Interviewer: The target is a STAS domain protein from Planctomycetaceae: MPVAPQITNLDQATVVALGPDYKNITEEIVGSASNVLMTAAANEQPNLVLDFADIEFFGSSFIEVLFRVWKRLQQRGGRFALANVSTYCHEVLKTTHLDSIWPVCATVDDAARVLKTPV

The starting minibinder is: MKKEEISEFIYLLLIGLDGDDEEGKKAFKELVKDKKNVEYLKKEIKKNFKNKNLASLLISLLEKAYKRVNQ

Computed backbone of the complex, before any changes:
Amino acid sequence: MPVAPQITNLDQATVVALGPDYKNITEEIVGSASNVLMTAAANEQPNLVLDFADIEFFGSSFIEVLFRVWKRLQQRGGRFALANVSTYCHEVLKTTHLDSIWPVCATVDDAARVLKTPV
Amino acid sequence: MKKEEISEFIYLLLIGLDGDDEEGKKAFKELVKDKKNVEYLKKEIKKNFKNKNLASLLISLLEKAYKRVNQ
């Protein structure tokens, strides 16, 4: 079954899963990934979880997208978390210390739970 | 430079440019304004990070920072 990007509404967070077409977020598709994420960031629920389950690679332009999403959520009083991060993607987040500003959780449910808890 | 020092620098660069930290932005503007510093850091990244995809990503972040600071 083809799987388009999914935006799912949980009580505590909007969840974005980009799907298998976004396995490698290169310059060719980073713009479409940004559009999906910015649509989700405009959701009534201001907290957002990006589900990395299908993402195995991304370039530097995607980091700029993540910052843009995060700033949009902050403007709305929301928070940003990442879930199901693969080995390479986790290495990038650790190397850049972005895992110190965005919670990186094993599962979507754990990420949503973290965002529910007041800071 | 050690990997940890490179990582810290890249993080501070990202937060200064994309995280609205004006003090960090000012500090790193001076460092990346000189192309010689950028080229040195690129060499240190290639030397210290064996994963070529990761190294390329870090270098791309540096190059983007250089362009943004020198506009």

Designer: Every structure and binding effect here is computed, not measured.

Interviewer: Would swapping the starting design for L14M/N51E improve predicted binding?

Designer: No, a large setback, with no reliable binding pose. Binder Leu14 rests against target Phe67, Thr96 and Leu98, while binder Asn51 only grazes target Tyr88. Flexible methionine may fill that hydrophobic patch less well, though the added charge could also matter.

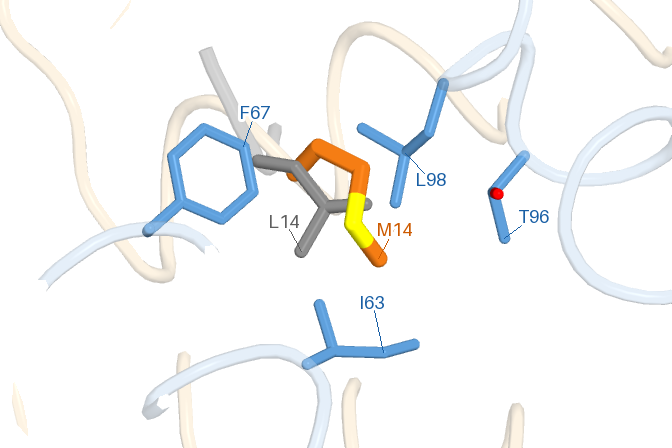
L14M overlaid on the earlier pose near target Phe67, Thr96 and Leu98, with the old side chain gray, the new orange and the target blue. Each close-up shows one of several predicted models, with close polar atoms joined by dashes; a bond that most other predictions lack is treated as absent in the text.

Interviewer: Tell me whether D18N/L54I gains or loses predicted affinity.

Designer: Neither, so the starting design remains the incumbent. Binder Asn18 meets target Phe67 as aspartate does, suggesting the charge is dispensable. Binder Ile54 touches target Tyr88 and Glu91 but gives up Val92 and Thr95, and the backbone hydrogen bonds to Tyr88 disappear.

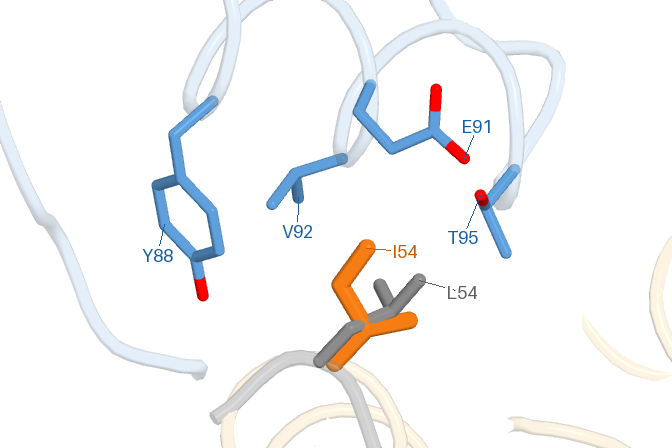
L54I beside target Tyr88, Glu91, Val92 and Thr95.

Interviewer: What is the net effect of N51R/L57Q?

Designer: A large predicted loss, leaving no dependable pose. Binder Leu57 nestles among target Phe58, Gly59, Ile63 and Val92. Burying a polar amide there is probably costly, although the arginine's part isn't isolated.

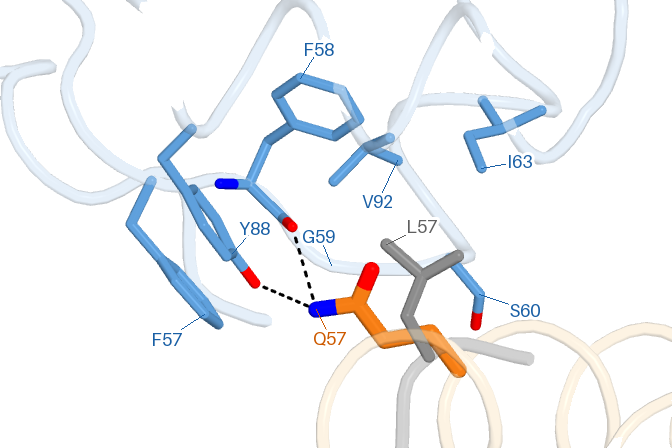
L57Q among target Phe58, Ile63 and Val92.

Interviewer: Does D18N/L57F show enhanced predicted affinity over the incumbent?

Designer: No, comparable. Binder Phe57 keeps leucine's partners and also reaches target Ser60, so the pocket seems to accept a ring. Binder Lys64 switches its salt bridge from target Glu64 to Glu27.

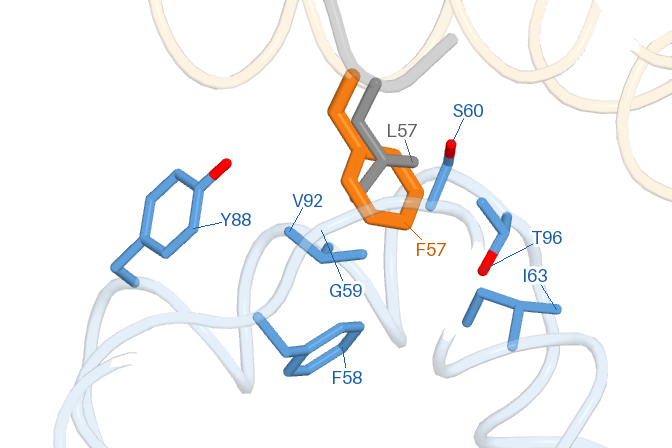
L57F among target Phe58, Ser60, Ile63 and Val92.

Interviewer: Would E8F/L14S/L57F/S60Q improve on the incumbent?

Designer: No, a severe predicted setback, with no credible pose. Since Phe57 is tolerated in the previous design, I suspect small, polar Ser14 leaves the target's Phe67 patch uncovered. Replacing binder Ser60 may also break its hydrogen bond to the target's own Ser60.

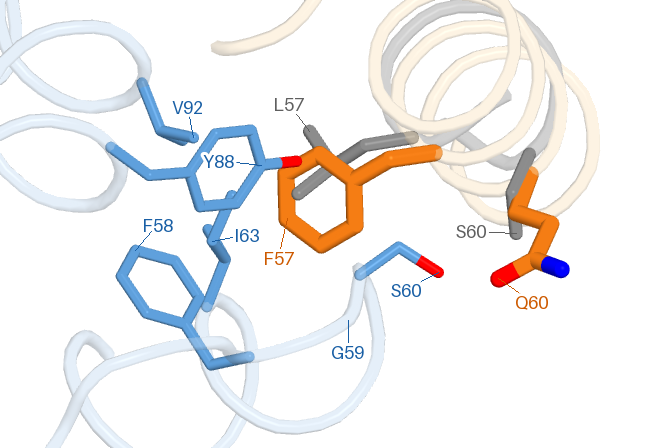
L57F and S60Q overlaid on the earlier pose near target Phe58, Ser60 and Ile63.

Interviewer: Does Y11F/D18N/L57F/K64R gain or lose affinity?

Designer: It gains predicted affinity and becomes the incumbent. Binder Phe11 keeps tyrosine's contacts with target Thr96, His97 and Ile101 and adds Leu98, perhaps settling better without the hydroxyl. Binder Arg64 retains the salt bridge to target Glu64, while lysine's hydrogen bonds to target Ser60 and Ser61 give way to packing. D18N/L57F alone is neutral, which points to Y11F, K64R or the combination.

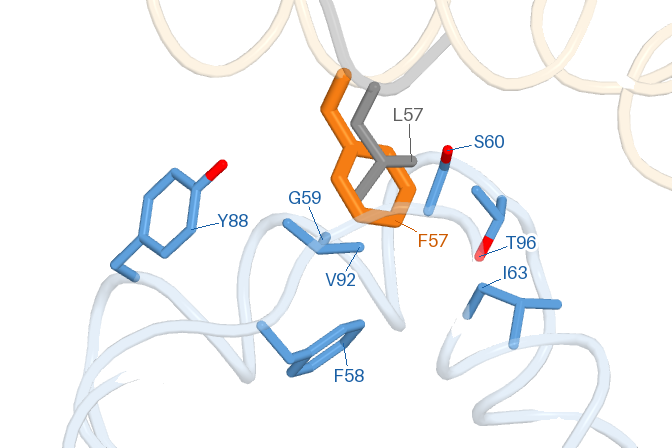
L57F beside target Phe58, Gly59, Ser60, Ile63 and Val92.

Interviewer: What is the net effect of F11N/L14N/F49W/F57N?

Designer: A heavy predicted loss, and the pose becomes uncertain. Asparagines replace the binder's central hydrophobic side chains, probably stripping the cover from target Leu98, Phe67 and Val92. Any effect of binder Trp49, where phenylalanine touches target Thr95, is masked.

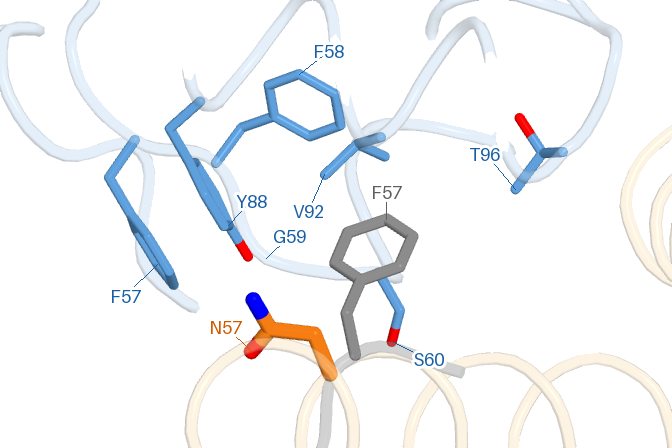
F57N overlaid on the earlier pose near target Phe58 and Val92.

Interviewer: Is affinity enhanced with I10V/F11A/L14Y/L58F?

Designer: No, it is predicted to be greatly diminished, with no trustworthy pose. Binder Ala11 likely leaves a gap by target His97 and Ile101, while Tyr14 may crowd target Phe67. The other replacements alter packing against target Thr95 and Thr96, so blame can't be assigned.

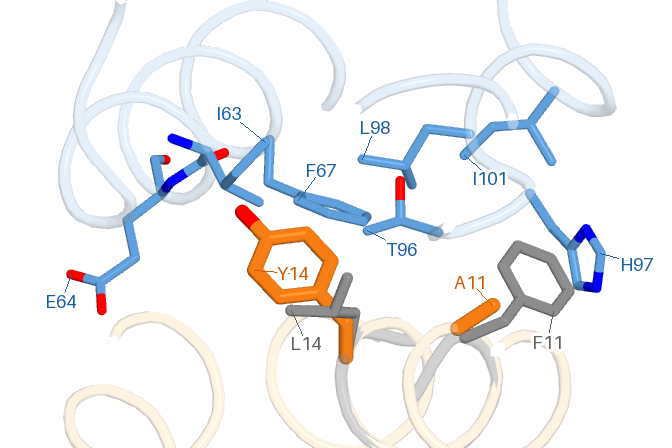
L14Y and F11A overlaid on the earlier pose near target Phe67, His97 and Ile101.

Interviewer: Would swapping the incumbent for L14V/N18Y/L61F/R68L help?

Designer: No, a predicted setback. Shorter binder Val14 keeps target Phe67 but loses Ile63, Thr96 and Leu98. Binder Phe61 loses target Ile63, and Leu68 cannot form arginine's salt bridge to target Glu64. Binder Tyr18 newly reaches target Ile63 and Glu64, apparently without compensating.

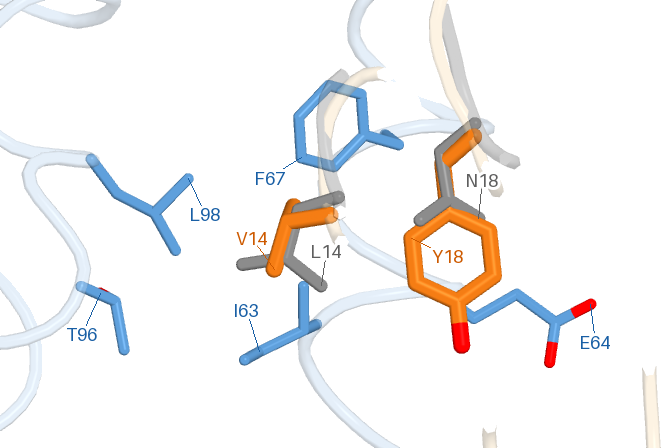
L14V and N18Y near target Ile63, Glu64, Phe67 and Leu98.

Interviewer: Tell me whether D20Y/F49K/F57I/R64Y gains or loses.

Designer: It loses much predicted affinity, and no convincing pose emerges. Binder Tyr64 removes a charge facing target Glu64, Lys49 replaces a ring against target Thr95, and Ile57, branched near the backbone, may fit its pocket poorly. Any could contribute.

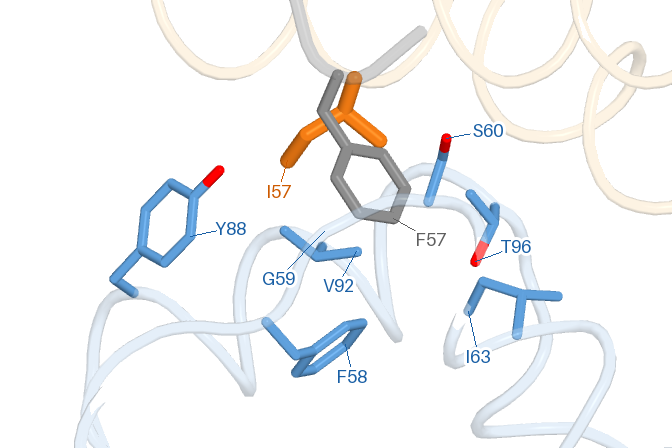
F57I overlaid on the earlier pose near target Phe58, Ile63 and Val92.

Interviewer: What is the net effect of F11H/N18I/L58N/R64S?

Designer: A large predicted loss. Binder His11 hydrogen-bonds to the backbone of target Thr96 but loses Leu98, and Asn58 only brushes target Thr95. Binder Ser64 offers target Glu64 a hydrogen bond in place of a salt bridge. These polar contacts seem poor substitutes, even with binder Ile18 against target Glu64 and Phe67.

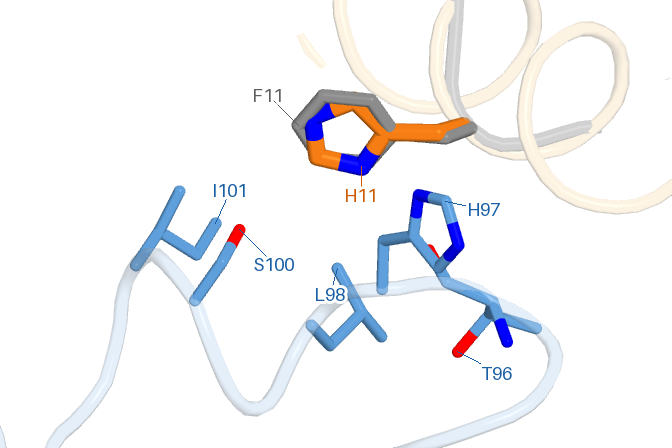
F11H beside target Thr96, His97, Leu98 and Ile101.

Interviewer: Does F57T/R68F show enhanced affinity?

Designer: No, the prediction is sharply diminished. Binder Thr57 merely skims the pocket phenylalanine fills, and Phe68 forfeits the salt bridge to target Glu64 with no lasting contact in return. The underfilled pocket is my main suspect.

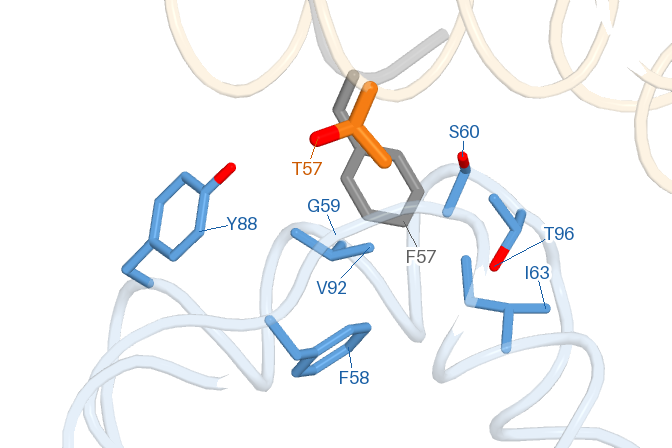
F57T among target Phe58, Ile63 and Val92.

Interviewer: Would K2T/L54I/S60D/R68K be an improvement?

Designer: No, it's predicted to be a lateral change. Binder Ile54 adds target Tyr88 and Glu91 to its Val92 and Thr95 contacts, while binder Asp60 loses the hydrogen bond to target Ser60, so the effects may cancel. Binder Lys68 preserves the salt bridge, and position 2 stays off the interface.

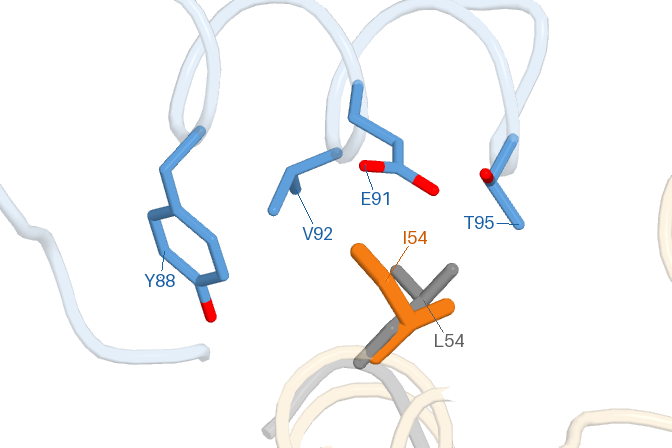
L54I near target Tyr88, Glu91, Val92 and Thr95.

Interviewer: Does S7N/I10N/L54R/F57Y gain or lose?

Designer: It loses heavily in the prediction, with no settled pose. Binder Ser7 hydrogen-bonds to the backbone of target Thr95, which asparagine may not reproduce. The other replacements bring polar or charged groups to spots packed against target Thr96, Val92 and Phe58, plausibly adding burial costs.

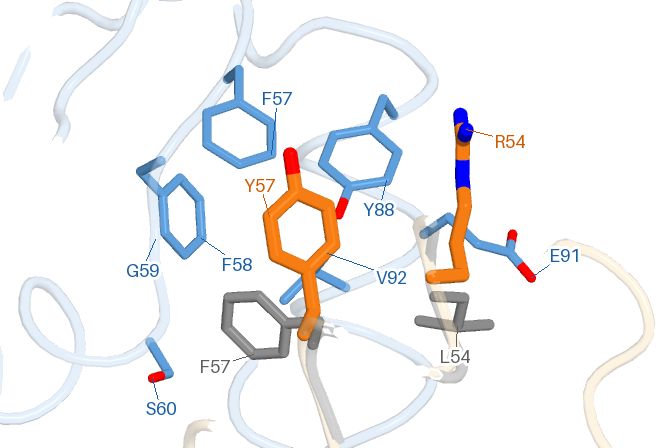
F57Y and L54R overlaid on the earlier pose near target Phe58, Tyr88 and Val92.

Interviewer: What is the net effect of E8L/F57I/L58N/S60T?

Designer: A steep predicted loss, without a reliable pose. Binder Ile57 and Asn58 each recur from designs that fare badly, hinting that packing around target Val92 and Thr95 suffers, though neither appears alone.

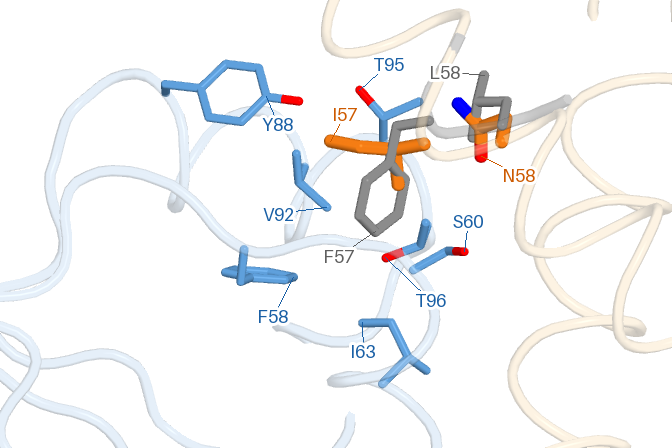
F57I and L58N overlaid on the earlier pose near target Phe58, Val92 and Thr95.

Interviewer: Does S7Y/N18L/R64Y/R68Y enhance affinity?

Designer: No, predicted affinity falls a long way, and the pose is unclear. Both binder arginines that pair with target Glu64 are gone, and tyrosine may be too bulky for Ser7's place by the target backbone.

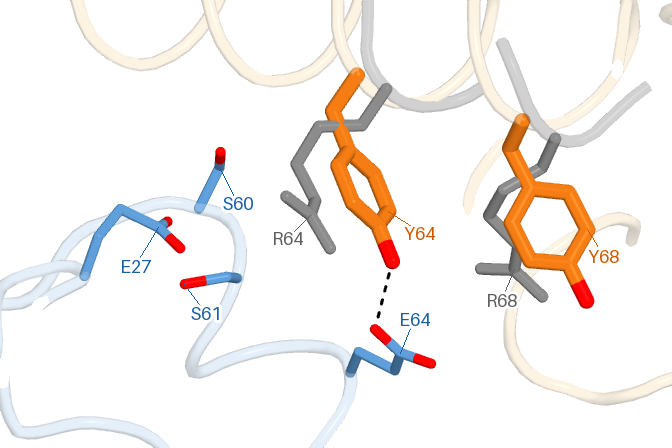
R64Y and R68Y near target Glu27, Ser60, Ser61 and Glu64.

Interviewer: Would swapping the incumbent for L54I/A65L improve binding?

Designer: Yes, a predicted improvement, making it the incumbent. Binder Ile54 spans target Tyr88, Glu91, Val92 and Thr95, although binder Ile10 and Leu14 lose target Thr96. Binder Leu65 makes no persistent target contact but might steady its helix. Since L54I also appears in neutral designs, the contacts don't fully explain the gain.

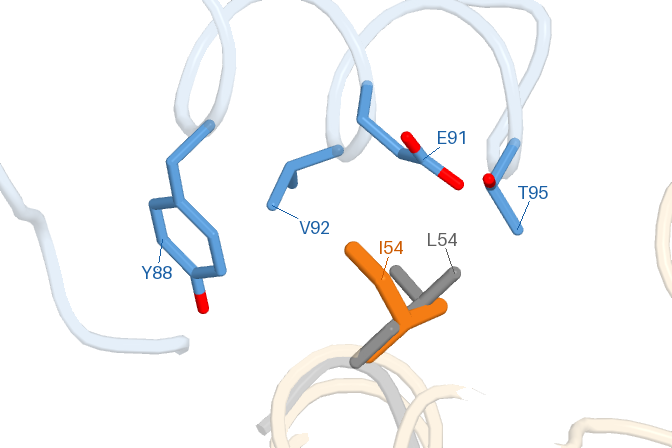
L54I alongside target Tyr88, Glu91, Val92 and Thr95.

Interviewer: Which design is best overall?

Designer: That one, carrying Y11F/D18N/L54I/L57F/K64R/A65L. It is predicted to bind better than the start, with a confidently modelled interface: MKKEEISEFIFLLLIGLNGDDEEGKKAFKELVKDKKNVEYLKKEIKKNFKNKNIASFLISLLERLYKRVNQ

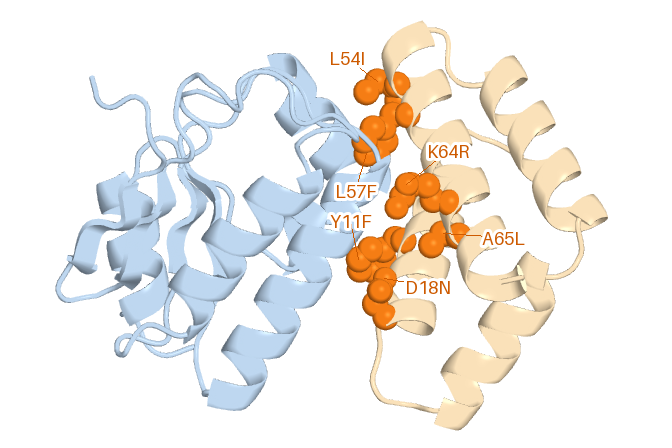
The final complex, with the target pale blue, the binder pale orange and the changed side chains as orange spheres.

Interviewer: What does this target want from a binder?

Designer: The predictions favor hydrophobic coverage at the center: binder Phe11 against target His97, Leu98 and Ile101, Leu14 against Ile63, Phe67 and Leu98, and phenylalanine or leucine at binder position 57 between target Phe58 and Val92. Binder Phe49, Ile54, Leu58 and Leu61 extend that packing. Around it, they favor a small hydrogen-bonding side chain at binder position 7 and positive charges at 64 and 68, facing target Glu64.

Most replacements come in groups, so individual lessons are tentative. Still, the predictions argue against replacing binder Leu14, putting small or polar residues at 11, 57 or 58, using isoleucine at 57, or trading those positive charges for uncharged side chains.